# A minibinder against an HTH asnC-type domain-containing protein

The starting design was an 87-residue minibinder that laid one strand and one helix against its target, an HTH asnC-type domain-containing protein from Microbacteriaceae.

Target sequence: MSTTDPEERPEGILAILEEAHEPVALDAIDRRILHILHEDSHISQRALAAKVGLSAPSVAERVARLERTHVIKRHSIEVDWGALGFPMLVVIPMKFAANADPLRIVTELRQIPSLTEILILTGAHDMMARFRVRDHADLQRLLLERIWAIDGLESVETMISLGRVDDAAPLRHILPEDDQTPGRGEGRRGRS

Starting binder sequence: GLREIEEELYEALERILRRHGGDELGLRVQPPSIEEDDGTIYPVMTFIRERDDDDSEETRRRLYEMRSELYKAHYEAWEALREELRR

Here is the predicted structure of the unmutated complex.
Amino acid sequence: MSTTDPEERPEGILAILEEAHEPVALDAIDRRILHILHEDSHISQRALAAKVGLSAPSVAERVARLERTHVIKRHSIEVDWGALGFPMLVVIPMKFAANADPLRIVTELRQIPSLTEILILTGAHDMMARFRVRDHADLQRLLLERIWAIDGLESVETMISLGRVDDAAPLRHILPEDDQTPGRGEGRRGRS
Amino acid sequence: GLREIEEELYEALERILRRHGGDELGLRVQPPSIEEDDGTIYPVMTFIRERDDDDSEETRRRLYEMRSELYKAHYEAWEALREELRR
């Protein structure tokens, strides 16, 4: 490995973005392991090994490599926010005023406890923030007392989700097990 | 249906803006719409700040009261849309 100048750290808004890295090479067994774990993260290593036709130590080594290379970022649970008393998903696209400081705005948004995600965007909006909210009073406090208290917002859109439709097996489109080309996204849908 | 609920929300927003003098405050509200994206339907309400707000106590109070009513109307439309979709 040749020595080069140390990587220059990103500045400004780029300092909070995830680092990009090259795609990790995956073979057919790796792909099958990922599909099985995505469906059932509680599966034992013995059961996983049986499903892919390898020894338990061989599967453990493959999983460890997927973790080291960050193909598997972490193990977590998905919660039902409605069951926790936070049924409202509020989505807030925002556009900054011309003289705004984007890092300050992101920093202030991150201090709001109900925040679940910020996306930095190109296009008509500069960012989109997602919040989980209990009821009307919570929505009012979020918008009137937190969002509109932030200086530098030119526009604020408020979207309240009516529901979410998940692809039951998103990895099948992106990471096919039989080496097929990944599928294409759908075009716009008509409704009437 | 969904279209009627969207139209009722728009009319409520226009009425609230008129009552509070929203154009004097430099606010514009785009007509609400029900957006579809990959099966997700949103009732959307957009506030656009056309100019810097005056920092006076009166202006901040008027903005607070107007926005409170607008967000209440948005919440009520959300409730109505949820009930419609459960049918």

All structures and effects on binding described here were computed, so they are plausible estimates and not measurements.

The binder's third strand ran along a target strand, making backbone hydrogen bonds to Glu154, Val156 and Thr158. Its second helix covered a largely hydrophobic target surface that included Met88, Leu143, Leu144, Trp148 and Leu162. Each trial was built on and compared with the reference, the best design up to that point.

## The helix face and the Leu162 patch

Trial 1 changed tyrosine 75 to lysine, and predicted affinity fell. The ring had rested against the target's Met88, His136 and Leu139. The variant could not be placed reliably, but a flexible, charged chain probably replaced that broad surface poorly.

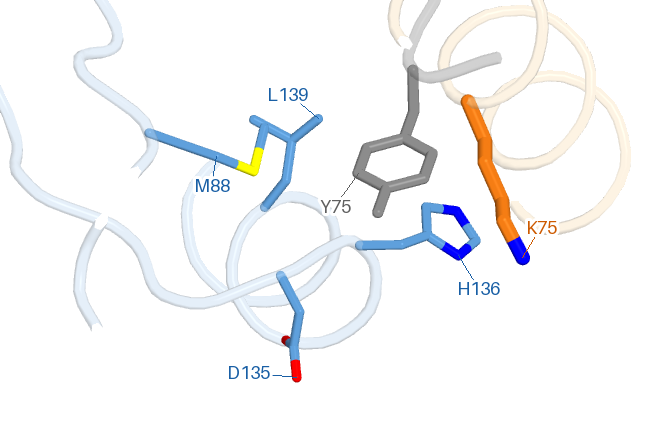
Tyrosine 75 to lysine, overlaid on the earlier pose, with the old side chain gray, the new one orange, and target Met88, Asp135, His136 and Leu139 blue. Each close-up shows one of several predicted models, with close polar atoms joined by dashes; the text follows the consensus of the predictions, so the two can differ.

In trial 2, lysine 72 to aspartate left predicted binding about the same. Lysine had leaned on target His136, whereas aspartate hydrogen-bonded to both His136 and Gln140. Such bonds may only repay the cost of stripping water from the polar groups. The substitution was not kept.

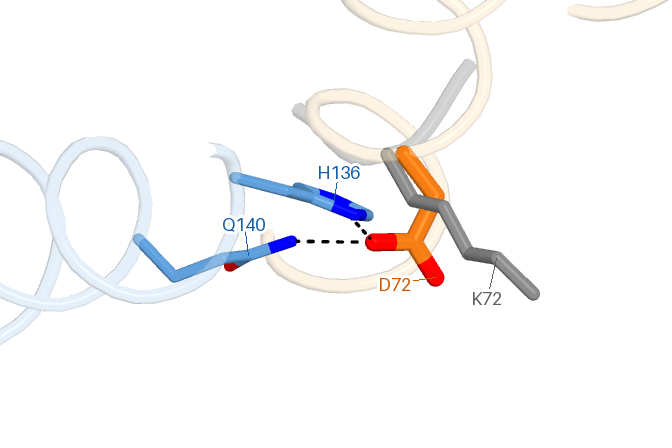
Lysine 72 to aspartate, beside target His136 and Gln140.

Trial 3, leucine 85 to aspartate, was predicted to weaken binding. Near the end of the helix, the leucine had helped cover target Leu162. No dependable arrangement emerged for the variant, though a carboxylate would be an unlikely partner for that nonpolar side chain.

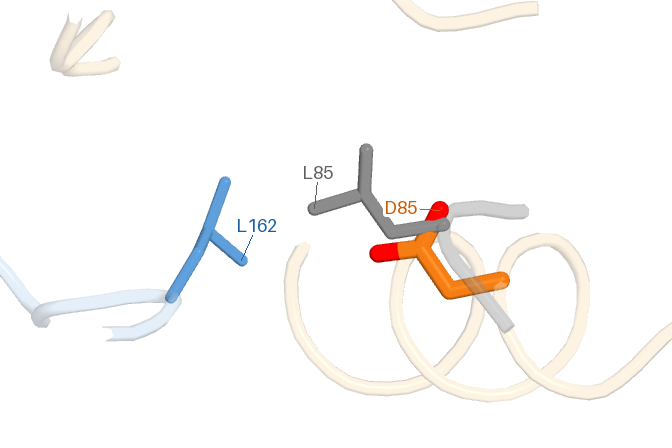
Leucine 85 to aspartate, overlaid on the earlier pose beside target Leu162.

Changing isoleucine 41 to histidine in trial 4 made little difference to the prediction, and the starting design remained the reference. Isoleucine had touched target Leu162 from the third strand, while histidine found no lasting partner. Binder Trp78 also lost its contact with Leu162, but binder Tyr75 gained one with target Asp135, perhaps in compensation.

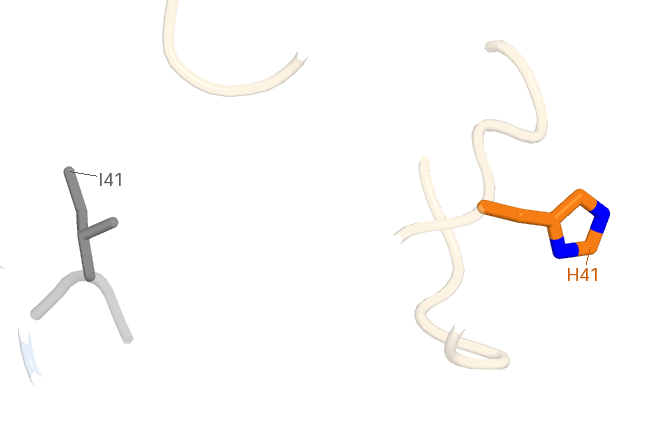
Isoleucine 41 to histidine, with the old binder overlaid on the new pose.

## Around the target's Trp148

With phenylalanine 47 to leucine, trial 5 came out ahead in the prediction and became the reference. Both residues lay against target Trp148 and made a backbone hydrogen bond to Val156. The smaller leucine may have let its neighbors settle, since binder Tyr71 now also packed against Trp148. Elsewhere the binder gained contacts with target Glu157 and Ile160, while its Ile41 and Tyr42 lost theirs with Leu162 and Met159, respectively.

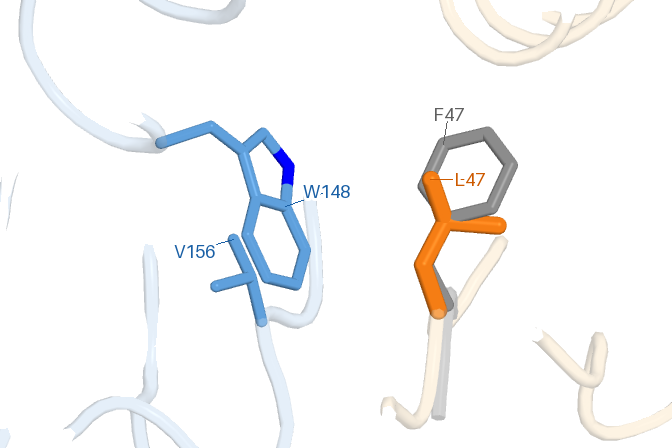
Phenylalanine 47 to leucine, beside target Trp148 and Val156.

Trial 6 changed tyrosine 71 to arginine, and predicted affinity fell sharply. Tyrosine had nestled among the target's Leu143, Leu144 and Trp148 and hydrogen-bonded to the tryptophan. The variant's placement was uncertain, but burying a charge among these residues would probably be costly.

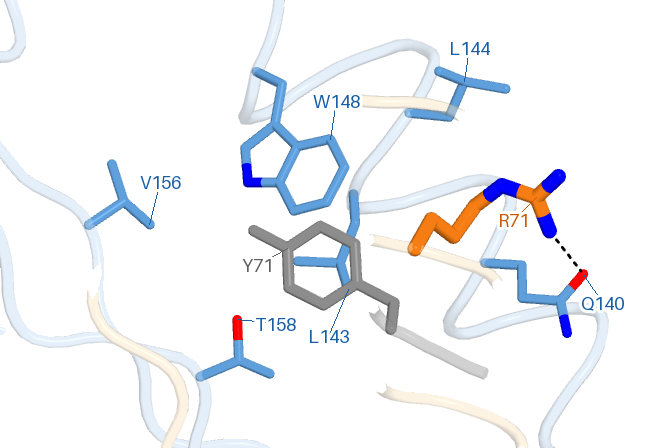
Tyrosine 71 to arginine, near target Leu143, Leu144 and Trp148.

The variant in trial 7, arginine 67 to glutamate, was predicted to bind more weakly. Arginine had lain against target Trp148, whereas the shorter glutamate only grazed it and Leu144. Binder Leu47 lost its contact with Trp148 too. An electron-rich indole ring generally suits a positive neighbor better than a negative one, which may explain the decline.

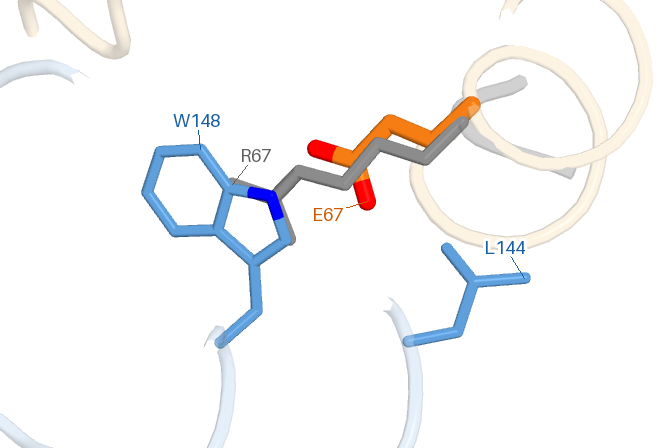
Arginine 67 to glutamate, beside target Leu144 and Trp148.

In trial 8, tyrosine 71 to phenylalanine made predicted binding much weaker, and the complex could not be modelled with confidence. Phenylalanine keeps the ring and lacks only the hydroxyl. This suggested that hydrophobic bulk was insufficient here and that the hydrogen bond to target Trp148 mattered.

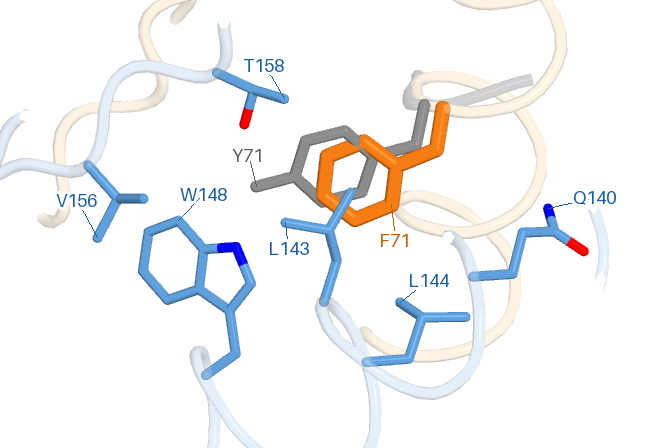
Tyrosine 71 to phenylalanine, near target Leu143, Leu144 and Trp148.

Trial 9 combined serine 68 to valine with tyrosine 71 to serine and came out far behind in the prediction, with no reliable placement. Ser68 had made a backbone-mediated hydrogen bond with target Gln140. Losing the tyrosine could account for the result, given trials 6 and 8, but valine is also a modest helix former, and the two effects were not separated.

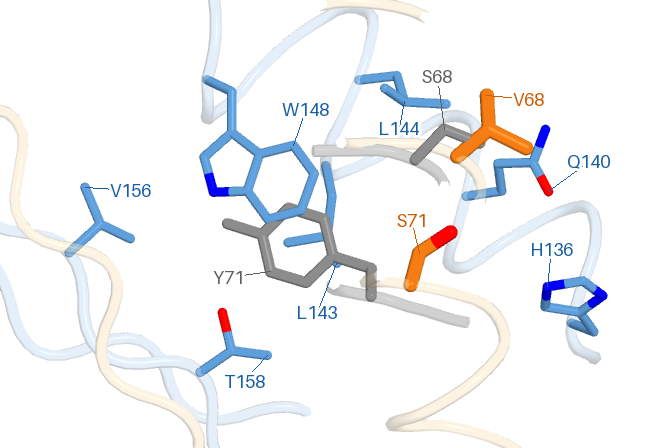
Serine 68 to valine and tyrosine 71 to serine, near target Gln140, Leu143, Leu144 and Trp148.

## The contact helix and its scaffold

Trial 10 paired glutamate 6 to leucine with lysine 72 to aspartate. Predicted affinity rose greatly, and both substitutions passed into the reference. Asp72 again replaced packing on target His136 with hydrogen bonds to His136 and Gln140. Farther away, binder Asp38 formed a salt bridge with target Arg164, binder Gly39 bonded to the backbone of Val165, and binder Thr40 met Ser161.

Position 6, in the first helix, had no stable target contact before or after. Since Asp72 alone had been neutral in trial 2, Leu6 may have helped indirectly, perhaps by steadying the binder's fold. It was not tested alone, however, and the contacts do not reveal its role.

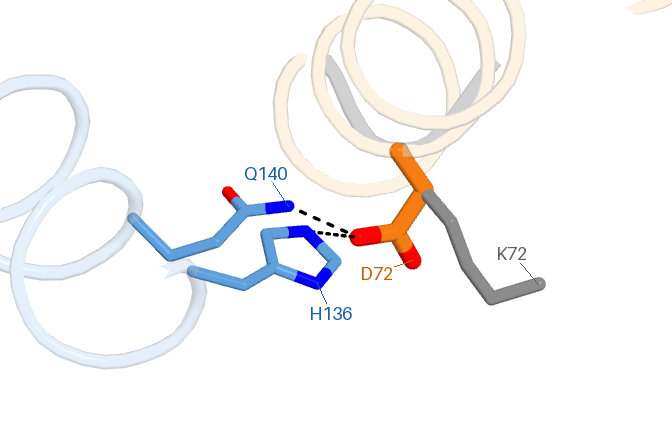
Lysine 72 to aspartate, beside target His136 and Gln140.

Trial 11 tried tyrosine 71 to arginine on this new reference, and predicted binding was again far weaker. Tyrosine had still held the target's Leu143, Leu144 and Trp148, and the variant had no trustworthy binding mode. The added contacts elsewhere apparently could not make up for its loss.

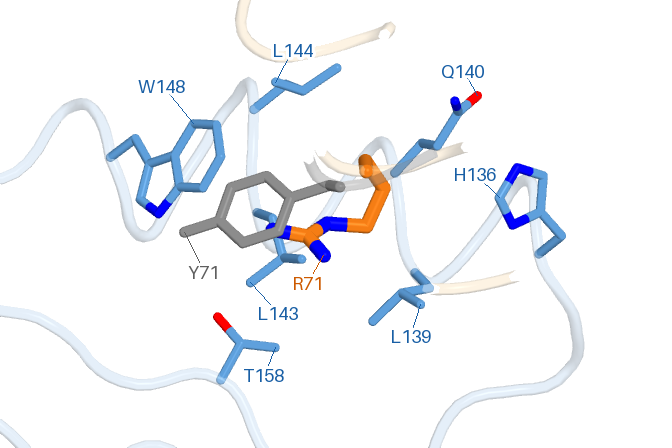
Tyrosine 71 to arginine, near target Leu139, Leu143, Leu144 and Trp148.

In trial 12, tyrosine 71 to lysine was predicted to weaken binding greatly, also leaving the placement unresolved. Lysine has no ring to cover the target's leucines and cannot accept a hydrogen bond from Trp148 through its charged tip, so it probably filled neither of tyrosine's roles.

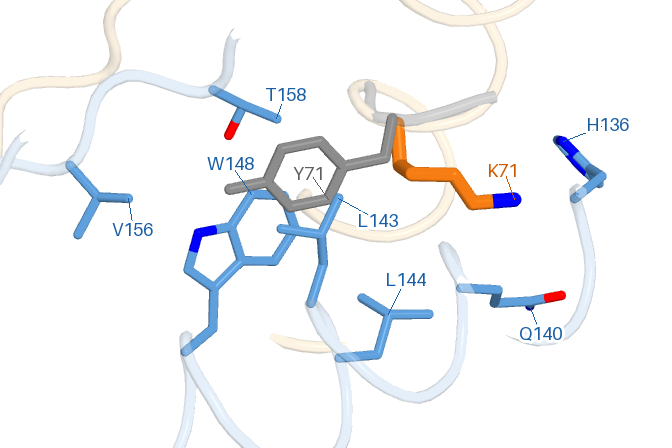
Tyrosine 71 to lysine, near target Leu143, Leu144 and Trp148.

## The paired strands

Trial 13 returned leucine 47 to phenylalanine, and predicted affinity fell. The backbone bond to target Val156 survived, but the ring did not take over leucine's contact with Trp148, and binder Tyr64 lost a hydrogen bond to target Glu145. As in trial 5, leucine seemed the better fit.

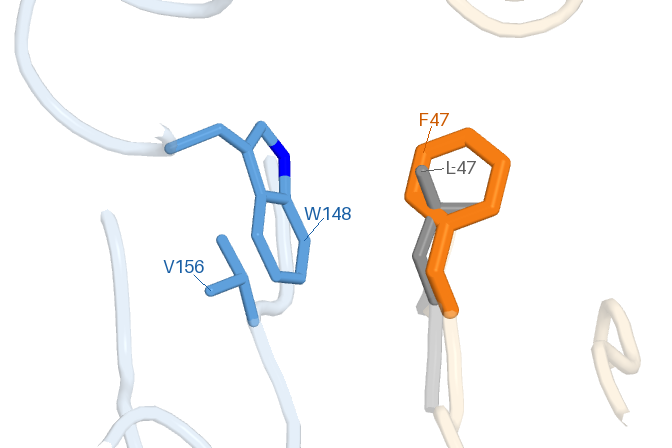
Leucine 47 to phenylalanine, beside target Trp148 and Val156.

Trial 14 changed proline 43 to leucine, giving a design that was predicted to bind more tightly and became the reference. Proline had touched target Leu162, but it has no amide hydrogen to donate. Leucine made a backbone hydrogen bond with target Ile160. This fuller strand pairing probably outweighed the loss of several contacts, including the salt bridge from binder Asp38 to target Arg164.

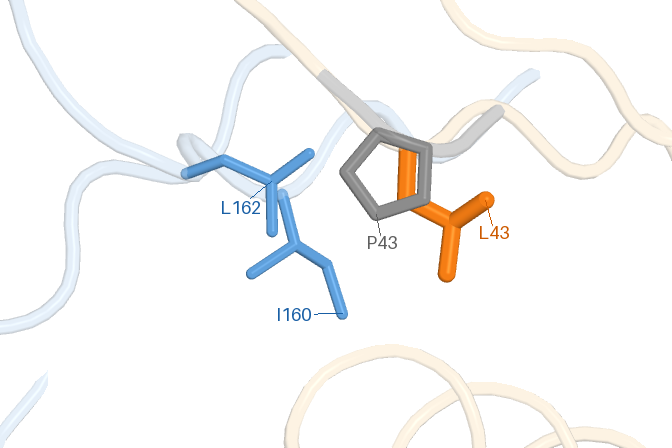
Proline 43 to leucine, with the old binder overlaid on the new pose beside target Ile160 and Leu162.

In trial 15, isoleucine 41 to arginine came out level in the prediction and was not kept. By now Ile41 made backbone bonds to target Leu162 and Gly163 and rested against Leu162 and Val165. Arginine preserved all of these except the packing on Leu162, suggesting that the backbone mattered more than the side chain.

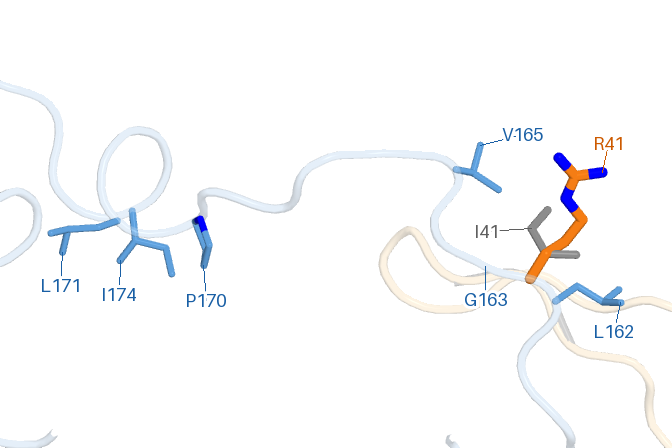
Isoleucine 41 to arginine, near target Leu162, Gly163 and Val165.

## The polar rim and the loop

Trial 16 changed aspartate 72 to leucine with no clear shift in predicted affinity, so aspartate stayed. Leucine gave up the hydrogen bonds to target His136 and Gln140 and merely brushed both residues. Those bonds therefore seemed to add little, which strengthened the case for Leu6 in trial 10.

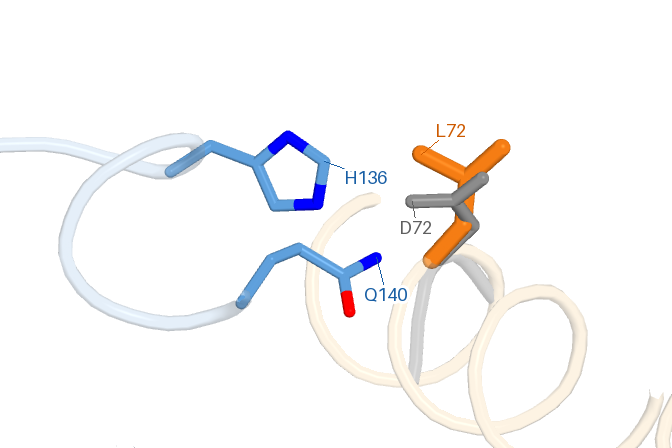
Aspartate 72 to leucine, beside target His136 and Gln140.

Predicted binding after trial 17, glycine 39 to histidine, was essentially unchanged, and the reference stood. This loop position kept its backbone bond to target Val165. Binder Asp38 and Thr40 lost hydrogen bonds to target Arg164, while Thr40 gained others to Ser161 and Gly163, apparently an even exchange.

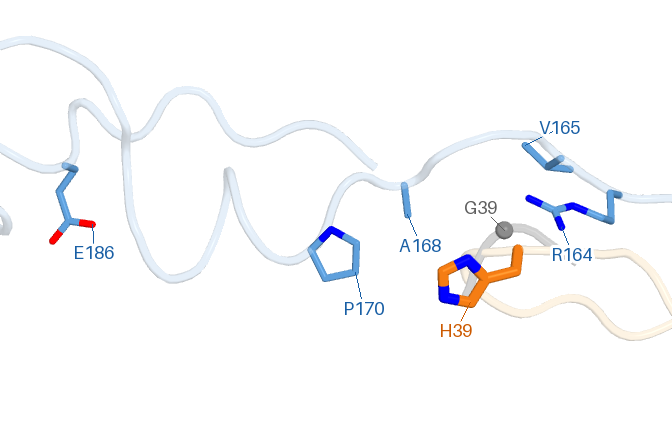
Glycine 39 to histidine, near target Arg164 and Val165.

## The interface as a whole

The best design came from trial 14 and finished far ahead of the start in the prediction. It carried glutamate 6 to leucine, proline 43 to leucine, phenylalanine 47 to leucine and lysine 72 to aspartate.

Final binder sequence: GLREILEELYEALERILRRHGGDELGLRVQPPSIEEDDGTIYLVMTLIRERDDDDSEETRRRLYEMRSELYDAHYEAWEALREELRR

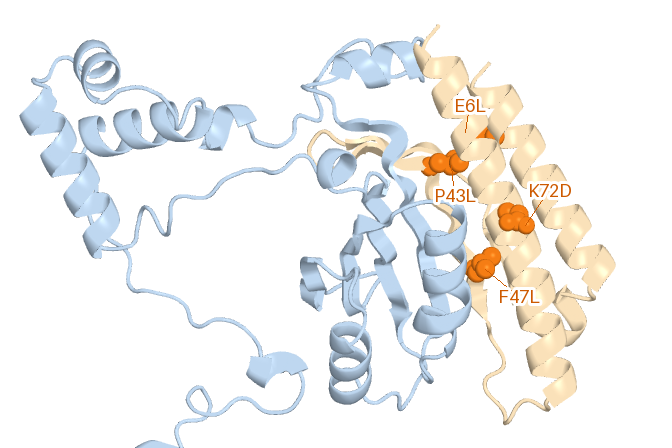
The final complex, with the target pale blue, the binder pale orange and the side chains that differ from the start as orange spheres.

The predictions favor a binder that pairs a strand with the target between Glu154 and Val165 and covers the neighboring hydrophobic surface with a helix. On that helix, Tyr71 was the most demanding position tested, apparently needing both its ring and its hydroxyl. Around target Trp148, the predictions also prefer arginine to glutamate at binder position 67 and leucine to phenylalanine at 47. They favor an aromatic side chain at 75 against target Met88, a nonpolar one at 85 against target Leu162, and a residue at 43 whose backbone can join the strand pairing. Leucine at 6 may help from outside the interface, while binder positions 39, 41 and 72 tolerated quite different side chains.

The choices to avoid, by these predictions, are replacing Tyr71, putting charge in place of the hydrophobic contacts at 75 and 85, placing an acid at 67, and interrupting the pairing strand with proline.